User: How can a binder grip a site where charged side chains sit beside hydrophobic ones and exposed loop backbone? The target is a glutaredoxin domain-containing protein from Gammaproteobacteria, and the binder is a nanobody.

Target: MIEIWSKPNCVFCDKAEMLCKMKSLEYKKYMLDVDYSREDFMEKFPEARTFPQITMDGNYIGGFTELDAHLA

Starting nanobody: QVQLVETGGGLVQAGGSLRLSCVASGGTSSIGWMGWFRQAPGKERDFVAGIDWSTGGTYYQDSVKGRFTISRDNAKNTVYLQMNSLKPEDTAVYYCKAVDGNYVGPEYGPGVWGRGTLVTVSS

Expert: It has to pair charges, cover nonpolar surface and replace the hydrogen bonds that backbone makes with water. Here that means accommodating the target's positive K7, R38 and R49, its negative D33, and its hydrophobic F41, M42 and F51. All structures and binding outcomes discussed here are computed, not measured. Numbering runs sequentially along each chain, with no antibody scheme.

User: Would a nanobody mutant with S to P at position 29 and G to R at position 57 bind better or worse than the start?

Expert: Far worse, by prediction, so the start remains the best design so far. In CDR2, R57 gains a salt bridge to target D33, while in CDR1, P29 gives up serine's faint contact with target N9. Binder W33 loses its packing against target L32 and R38, as does binder S54 against target P8, which may outweigh the new charge pair.

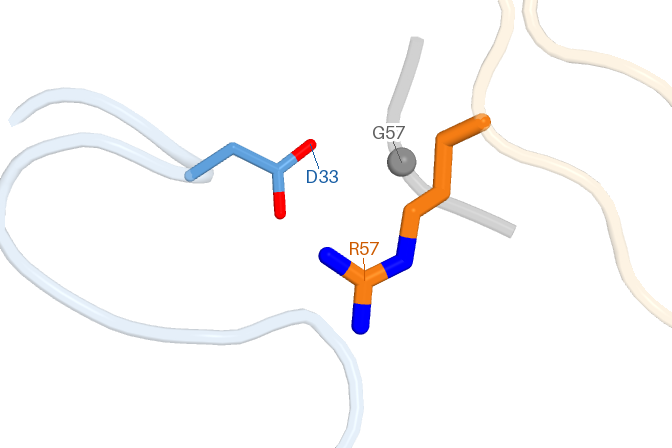
G to R at position 57 near target D33, with the old side chain gray, the new one orange and target residues blue. The close-ups each come from a single predicted structure, whose polar contacts are dashed; the text follows the consensus of the predictions, so the two can differ.

User: Say whether binding rises with Y to D at position 59, Y to I at position 103 and V to E at position 104.

Expert: It doesn't; predicted binding falls sharply. Originally, binder Y59 hydrogen-bonds to target R38, binder Y103 rests on target T50, and binder V104 nestles among target F41, M42 and F51. The mutant has no reliable placement. Burying a carboxylate in that hydrophobic patch is a plausible cost, though the mutations aren't separated.

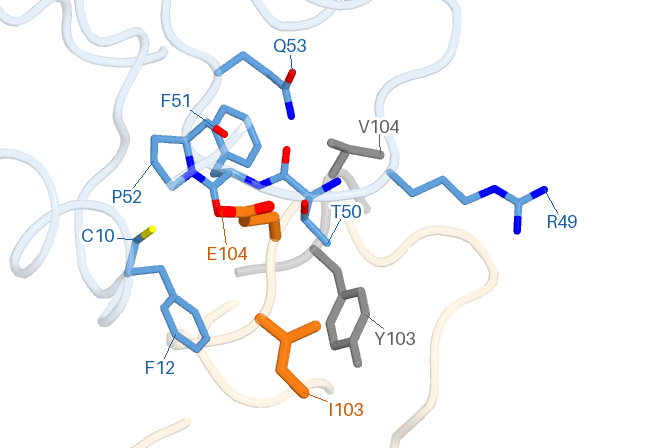
V to E at position 104 and Y to I at position 103, overlaid on the earlier pose near target R49, T50 and F51.

User: Briefly describe the binding consequence of G to K at position 57, Y to E at position 59 and Y to N at position 108.

Expert: A large predicted decline. The two binder tyrosines lie against target R38 and R49 respectively, and their replacements probably offer those arginines less surface. The model cannot settle on a bound arrangement, so new contacts are unknown.

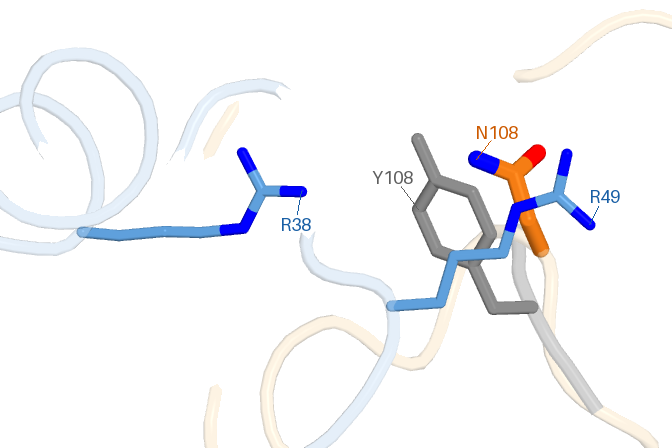
Y to N at position 108, overlaid on the earlier pose near target R38 and R49.

User: Can you tell me how binding shifts, if at all, with S to A at position 54 and Y to P at position 59?

Expert: It shifts far downward in the prediction. A54 only grazes target P8, where serine packs, and P59 still meets target R38 but cannot hydrogen-bond as tyrosine does. Binder I31 and W33 also lose contacts, suggesting a disturbance that spreads into CDR1.

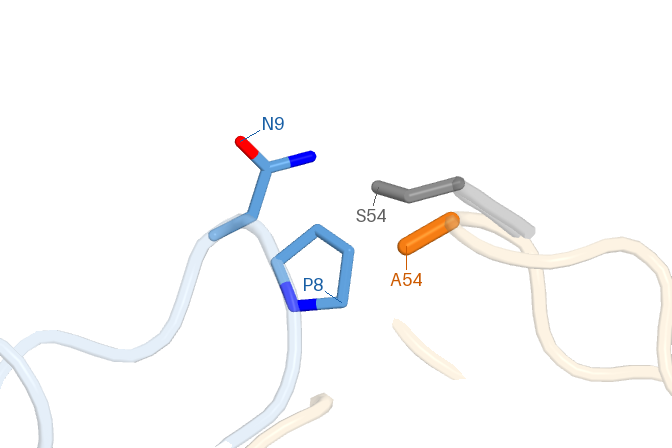
S to A at position 54, beside target P8 and N9.

User: Would S to E at position 30, D to E at position 52 and N to G at position 102 bind better or worse?

Expert: Better, by prediction, and this mutant becomes the best design so far. The longer E52 keeps the salt bridge to target K7, adds packing against it, and avoids aspartate's close approach to negative target D33. G102 sheds asparagine's contacts with target C10 and F12 but retains the backbone hydrogen bond to target F51, which needs no side chain. E30 has no lasting contact, where serine brushes target N9. Reduced repulsion may help, but no single mutation can take the credit. All three carry forward.

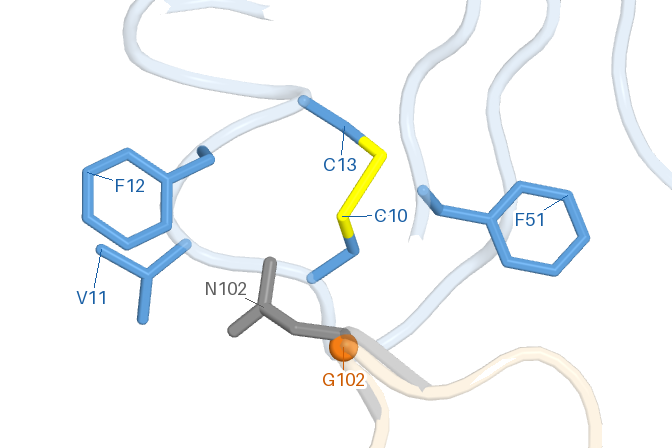
N to G at position 102, near target C10, F12 and F51.

User: Does binding rise with E to Q at position 52, T to I at position 55 and E to W at position 107?

Expert: No, it is predicted to drop steeply. The mutations remove the charges that pair with target K7 and R38, along with the hydroxyl of T55, a residue that hydrogen-bonds to target D33. No dependable complex emerges, so blaming these combined polar losses is an inference.

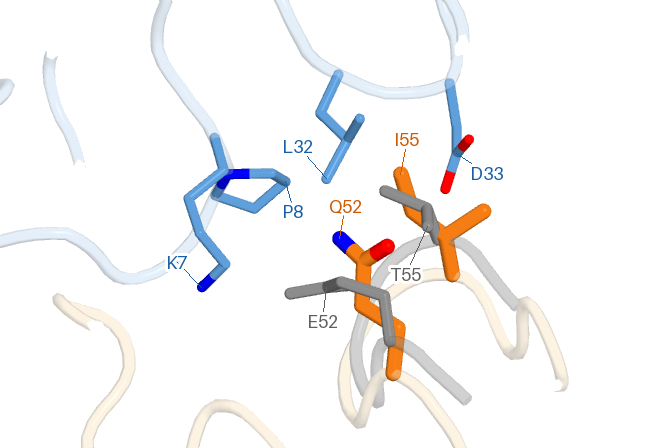
E to Q at position 52 and T to I at position 55, near target K7, P8, L32 and D33.

User: Sum up the effect of G to Y at position 32, G to L at position 101 and V to I at position 104.

Expert: A steep decline in modelled binding. Binder G32 skims target K7, and binder G101 hydrogen-bonds to it through the backbone. Every replacement adds bulk, including I104 at the hydrophobic patch, so crowding is possible, but there is no trustworthy structure to confirm it.

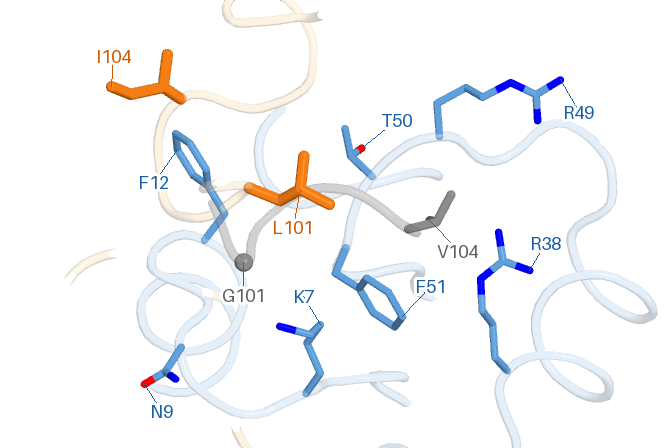
V to I at position 104 and G to L at position 101, overlaid on the earlier pose near target K7, R38, R49 and F51.

User: How does binding shift with E to Y at position 52 and V to Y at position 104?

Expert: Strongly downward, as computed. Y52 cannot replace glutamate's salt bridge to target K7, and Y104 may be too large for valine's niche by target F41, M42 and F51. Where this mutant would sit is unresolved.

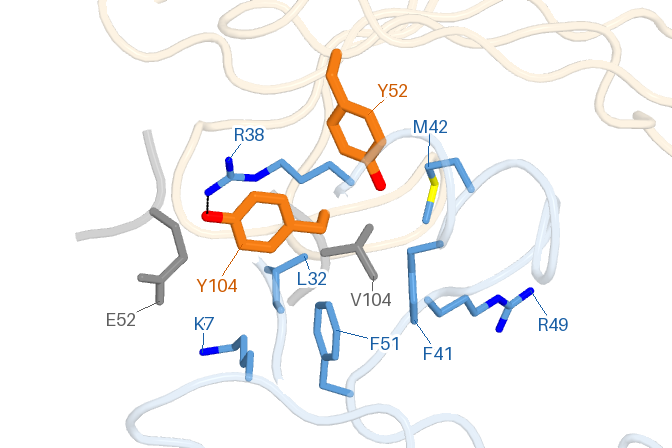
V to Y at position 104 and E to Y at position 52, near target K7, F41, M42 and F51.

User: Would T to F at position 55 and Y to D at position 108 do better or worse than the best design so far?

Expert: Much worse, the prediction says. Compact T55 both touches target P8 and hydrogen-bonds to target D33, whereas phenylalanine's side chain can only pack. D108 could in principle attract target R49, but it lacks the ring that lies against that arginine. No convincing pose shows either substitute at work.

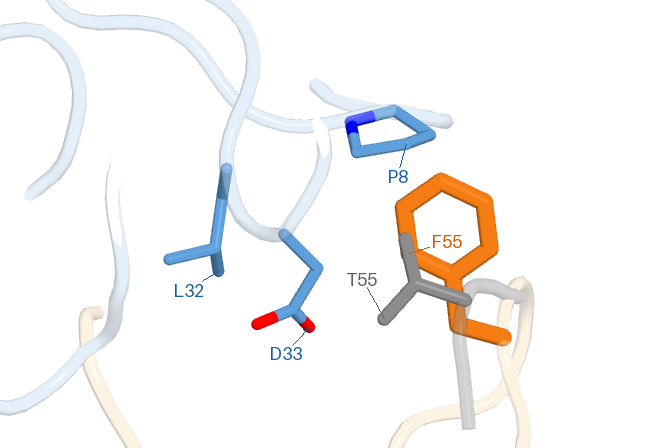
T to F at position 55, beside target P8, L32 and D33.

User: Say whether I to V at position 31 and W to N at position 33 raise binding.

Expert: They don't; expected binding is much lower. V31 brushes target N9 just as isoleucine does in the best design so far. W33, however, spans target K7, L32 and R38, while N33 holds none of them steadily. Binder Y59 also loses its hydrogen bond to target R38. Losing the broad indole ring seems the likelier cause.

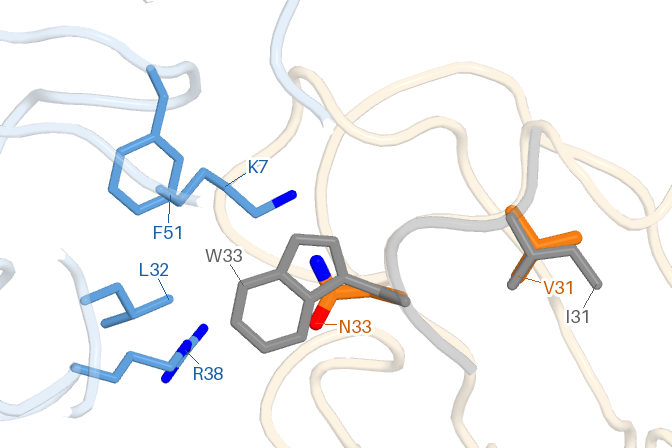
W to N at position 33 and I to V at position 31, with target K7, L32, R38 and F51.

User: Briefly, what follows from G to D at position 57, Y to R at position 59 and Y to H at position 108?

Expert: A major decline in predicted binding. The mutant's placement is uncertain, but in the existing arrangement D57 would lie near target D33 and R59 near target R38, both like-charge pairings. H108 would also offer target R49 a smaller ring.

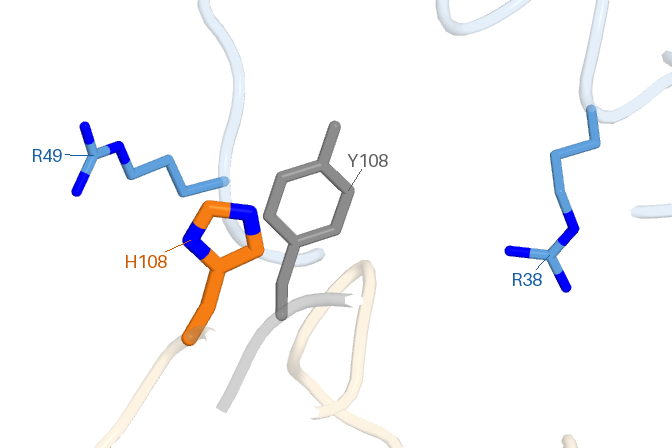
Y to H at position 108, near target R38 and R49.

User: How does binding shift, if at all, with Y to W at position 59 and G to Y at position 101?

Expert: It is predicted to shift far downward. W59 still lies against target R38 but lacks tyrosine's hydrogen bond. Y101 gains packing with target N9, C10 and V11, yet glycine's backbone bond to target K7 disappears, and binder E52 now sits close to negative target D33. Extra packing apparently does not repay poorer polar pairing.

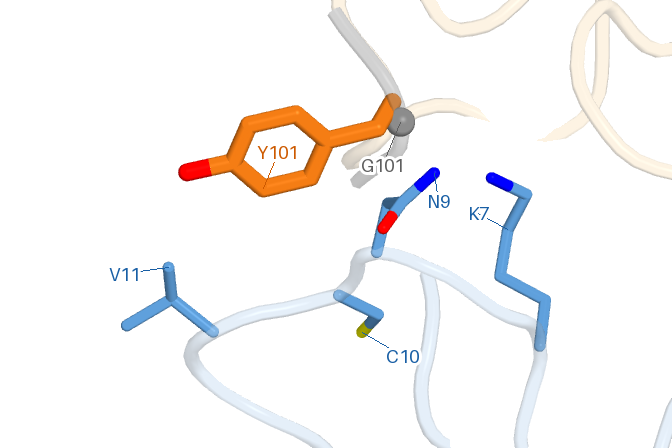
G to Y at position 101, beside target K7, N9, C10 and V11.

User: Would G to D at position 101 and E to H at position 107 bind better or worse?

Expert: Far worse, according to the model, which finds no firm pose. H107 gives up the negative charge paired with target R38. D101 might seem to suit target K7, but the existing bond comes from glycine's backbone, and a side chain may disturb that geometry.

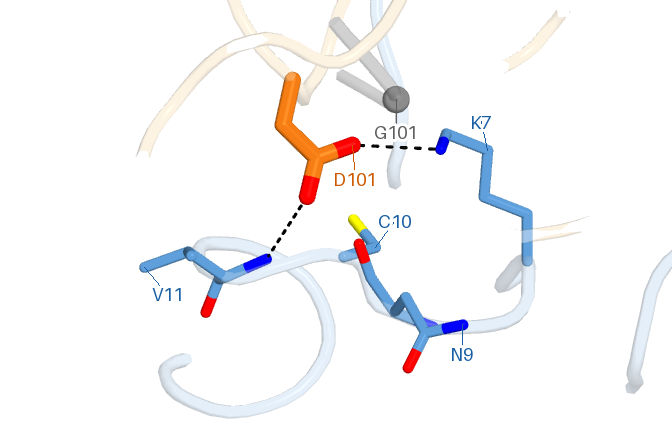
G to D at position 101, beside target K7, N9, C10 and V11.

User: Do E to M at position 52, G to N at position 57 and V to A at position 104 raise binding?

Expert: No, computed binding drops greatly. M52 touches target K7 and L32 but forms no salt bridge. A104 keeps valine's backbone bonds to target R38 and R49, yet no longer reaches target F41, M42, A48 or T50. N57 gains a hydrogen bond to target D33, seemingly too little compensation, and CDR2 loses its packing against target P8.

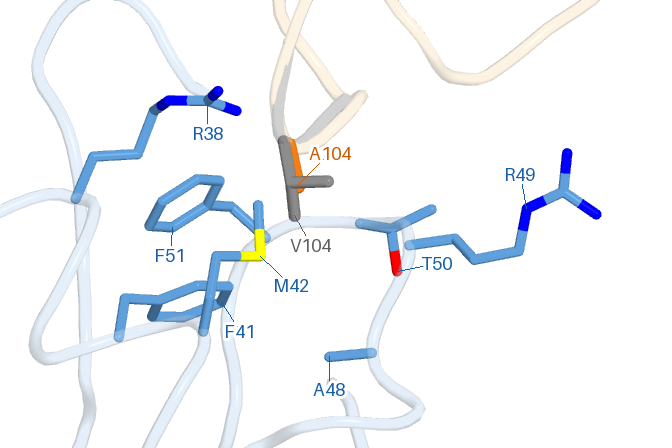
V to A at position 104, among target R38, F41, M42, R49 and F51.

User: Give a short verdict on G to S at position 102, Y to E at position 103 and V to L at position 104.

Expert: A large decline in expected binding. S102 preserves the backbone bond to target F51, but E103 loses tyrosine's packing against target T50. L104 touches the same residues as valine while losing the backbone bond to target R49, perhaps because its length displaces the loop. Binder Y108 also leaves target R49, and binder Y59 loses its hydrogen bond.

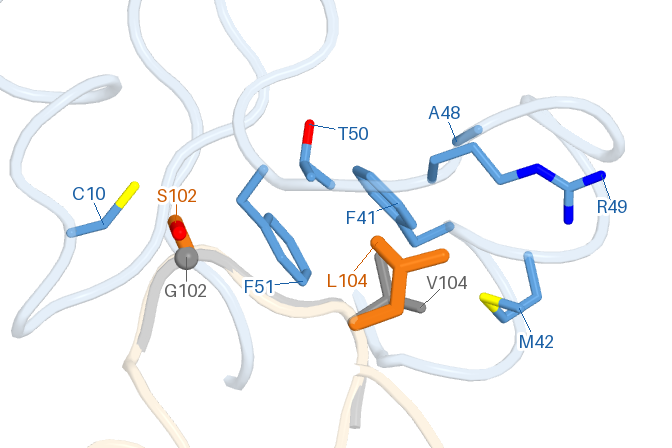
V to L at position 104 and G to S at position 102, near target C10, F41, M42, R49 and F51.

User: Which way does binding move with G to I at position 101, Y to R at position 103 and V to I at position 104?

Expert: Sharply downward in the prediction, with no credible complex. The original residues hold CDR3 against target K7, T50 and the hydrophobic patch. The isoleucines may crowd that fit, and R103 brings positive charge near target R49, but their separate effects are unknown.

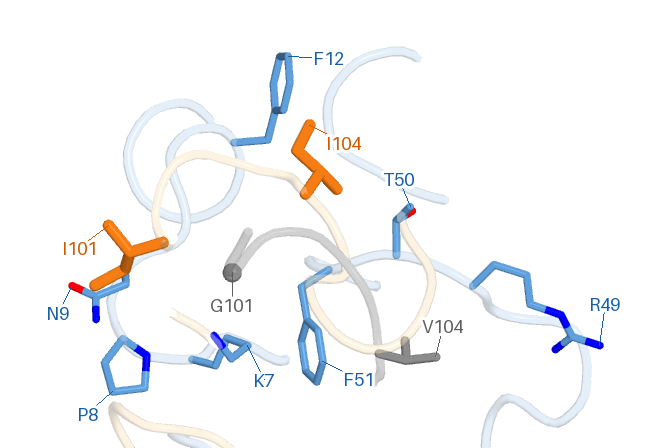
V to I at position 104 and G to I at position 101, overlaid on the earlier pose near target K7, R49, T50 and F51.

User: Would G to S at position 57 and Y to L at position 59 bind better or worse?

Expert: Much worse, as modelled. Leucine has neither the ring nor the hydroxyl that Y59 presents to target R38. G57 hardly contacts target D33, though its flexibility may matter to CDR2. The mutant's own contacts cannot be assigned reliably.

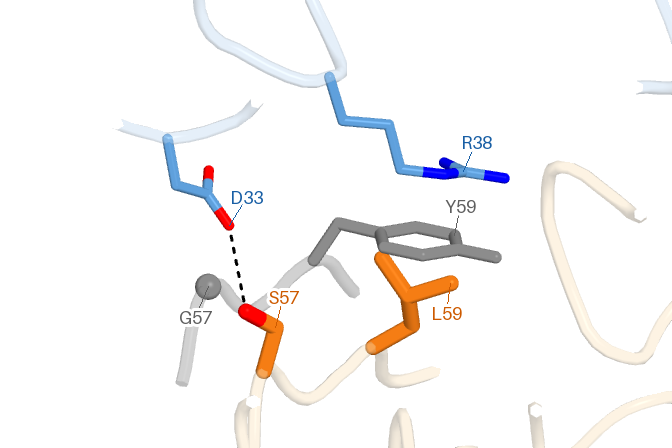
Y to L at position 59 and G to S at position 57, near target D33 and R38.

User: Say whether I to L at position 31 and E to D at position 52 raise binding.

Expert: They do, by prediction, and both carry forward. L31 makes a backbone hydrogen bond to target N9, a bond present at the start but absent from the design it replaces. D52 restores the original residue, keeping the salt bridge to target K7 while again approaching target D33. Binder E107 loses its salt bridge to target R38. The regained bond may help, but these mixed contacts don't fully explain the improvement.

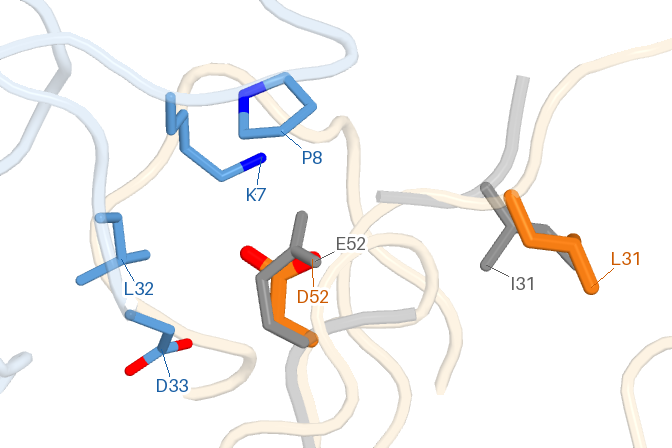
E to D at position 52 and I to L at position 31, with target K7, P8, L32 and D33.

User: Which design is best overall, and what does this target want from a binder?

Expert: The best predicted binder is: QVQLVETGGGLVQAGGSLRLSCVASGGTSELGWMGWFRQAPGKERDFVAGIDWSTGGTYYQDSVKGRFTISRDNAKNTVYLQMNSLKPEDTAVYYCKAVDGGYVGPEYGPGVWGRGTLVTVSS

It differs from the start by S to E at position 30, I to L at position 31 and N to G at position 102, and its modelled interface is confident.

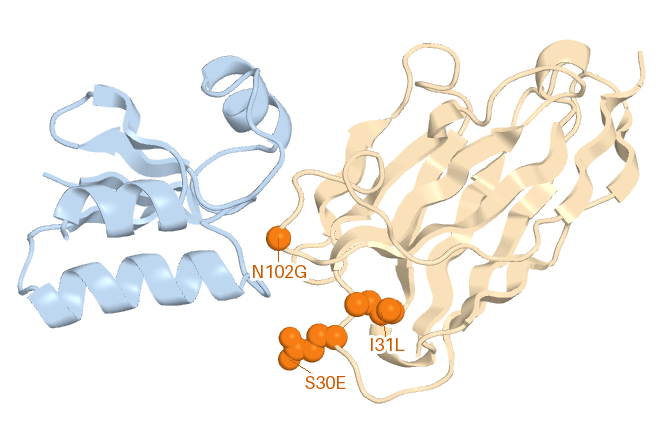
The whole final complex, with the target pale blue, the binder pale orange and side chains that differ from the start as orange spheres.

Because every mutant combines mutations, preferences at single positions are inferences. In CDR3, the predictions favor valine at 104, which reaches target F41, M42 and F51 while its backbone bonds to target R38 and R49. They favor glycines at 101 and 102, for backbone bonds to target K7 and F51, and tyrosines at 103 and 108 against target T50 and R49.

Elsewhere, they favor aromatic binder W33 and Y59 against target R38, an acid of either length at 52 for target K7, and small polar binder S54 and T55 beside target P8 and D33. The salt bridge from binder E107 appears dispensable.

The predictions argue against charging or resizing binder position 104, adding a side chain at 101, neutralizing 52, or replacing the aromatics that meet the target's arginines. They give no reward here for new contacts with target D33 from position 57 when established packing is lost alongside them.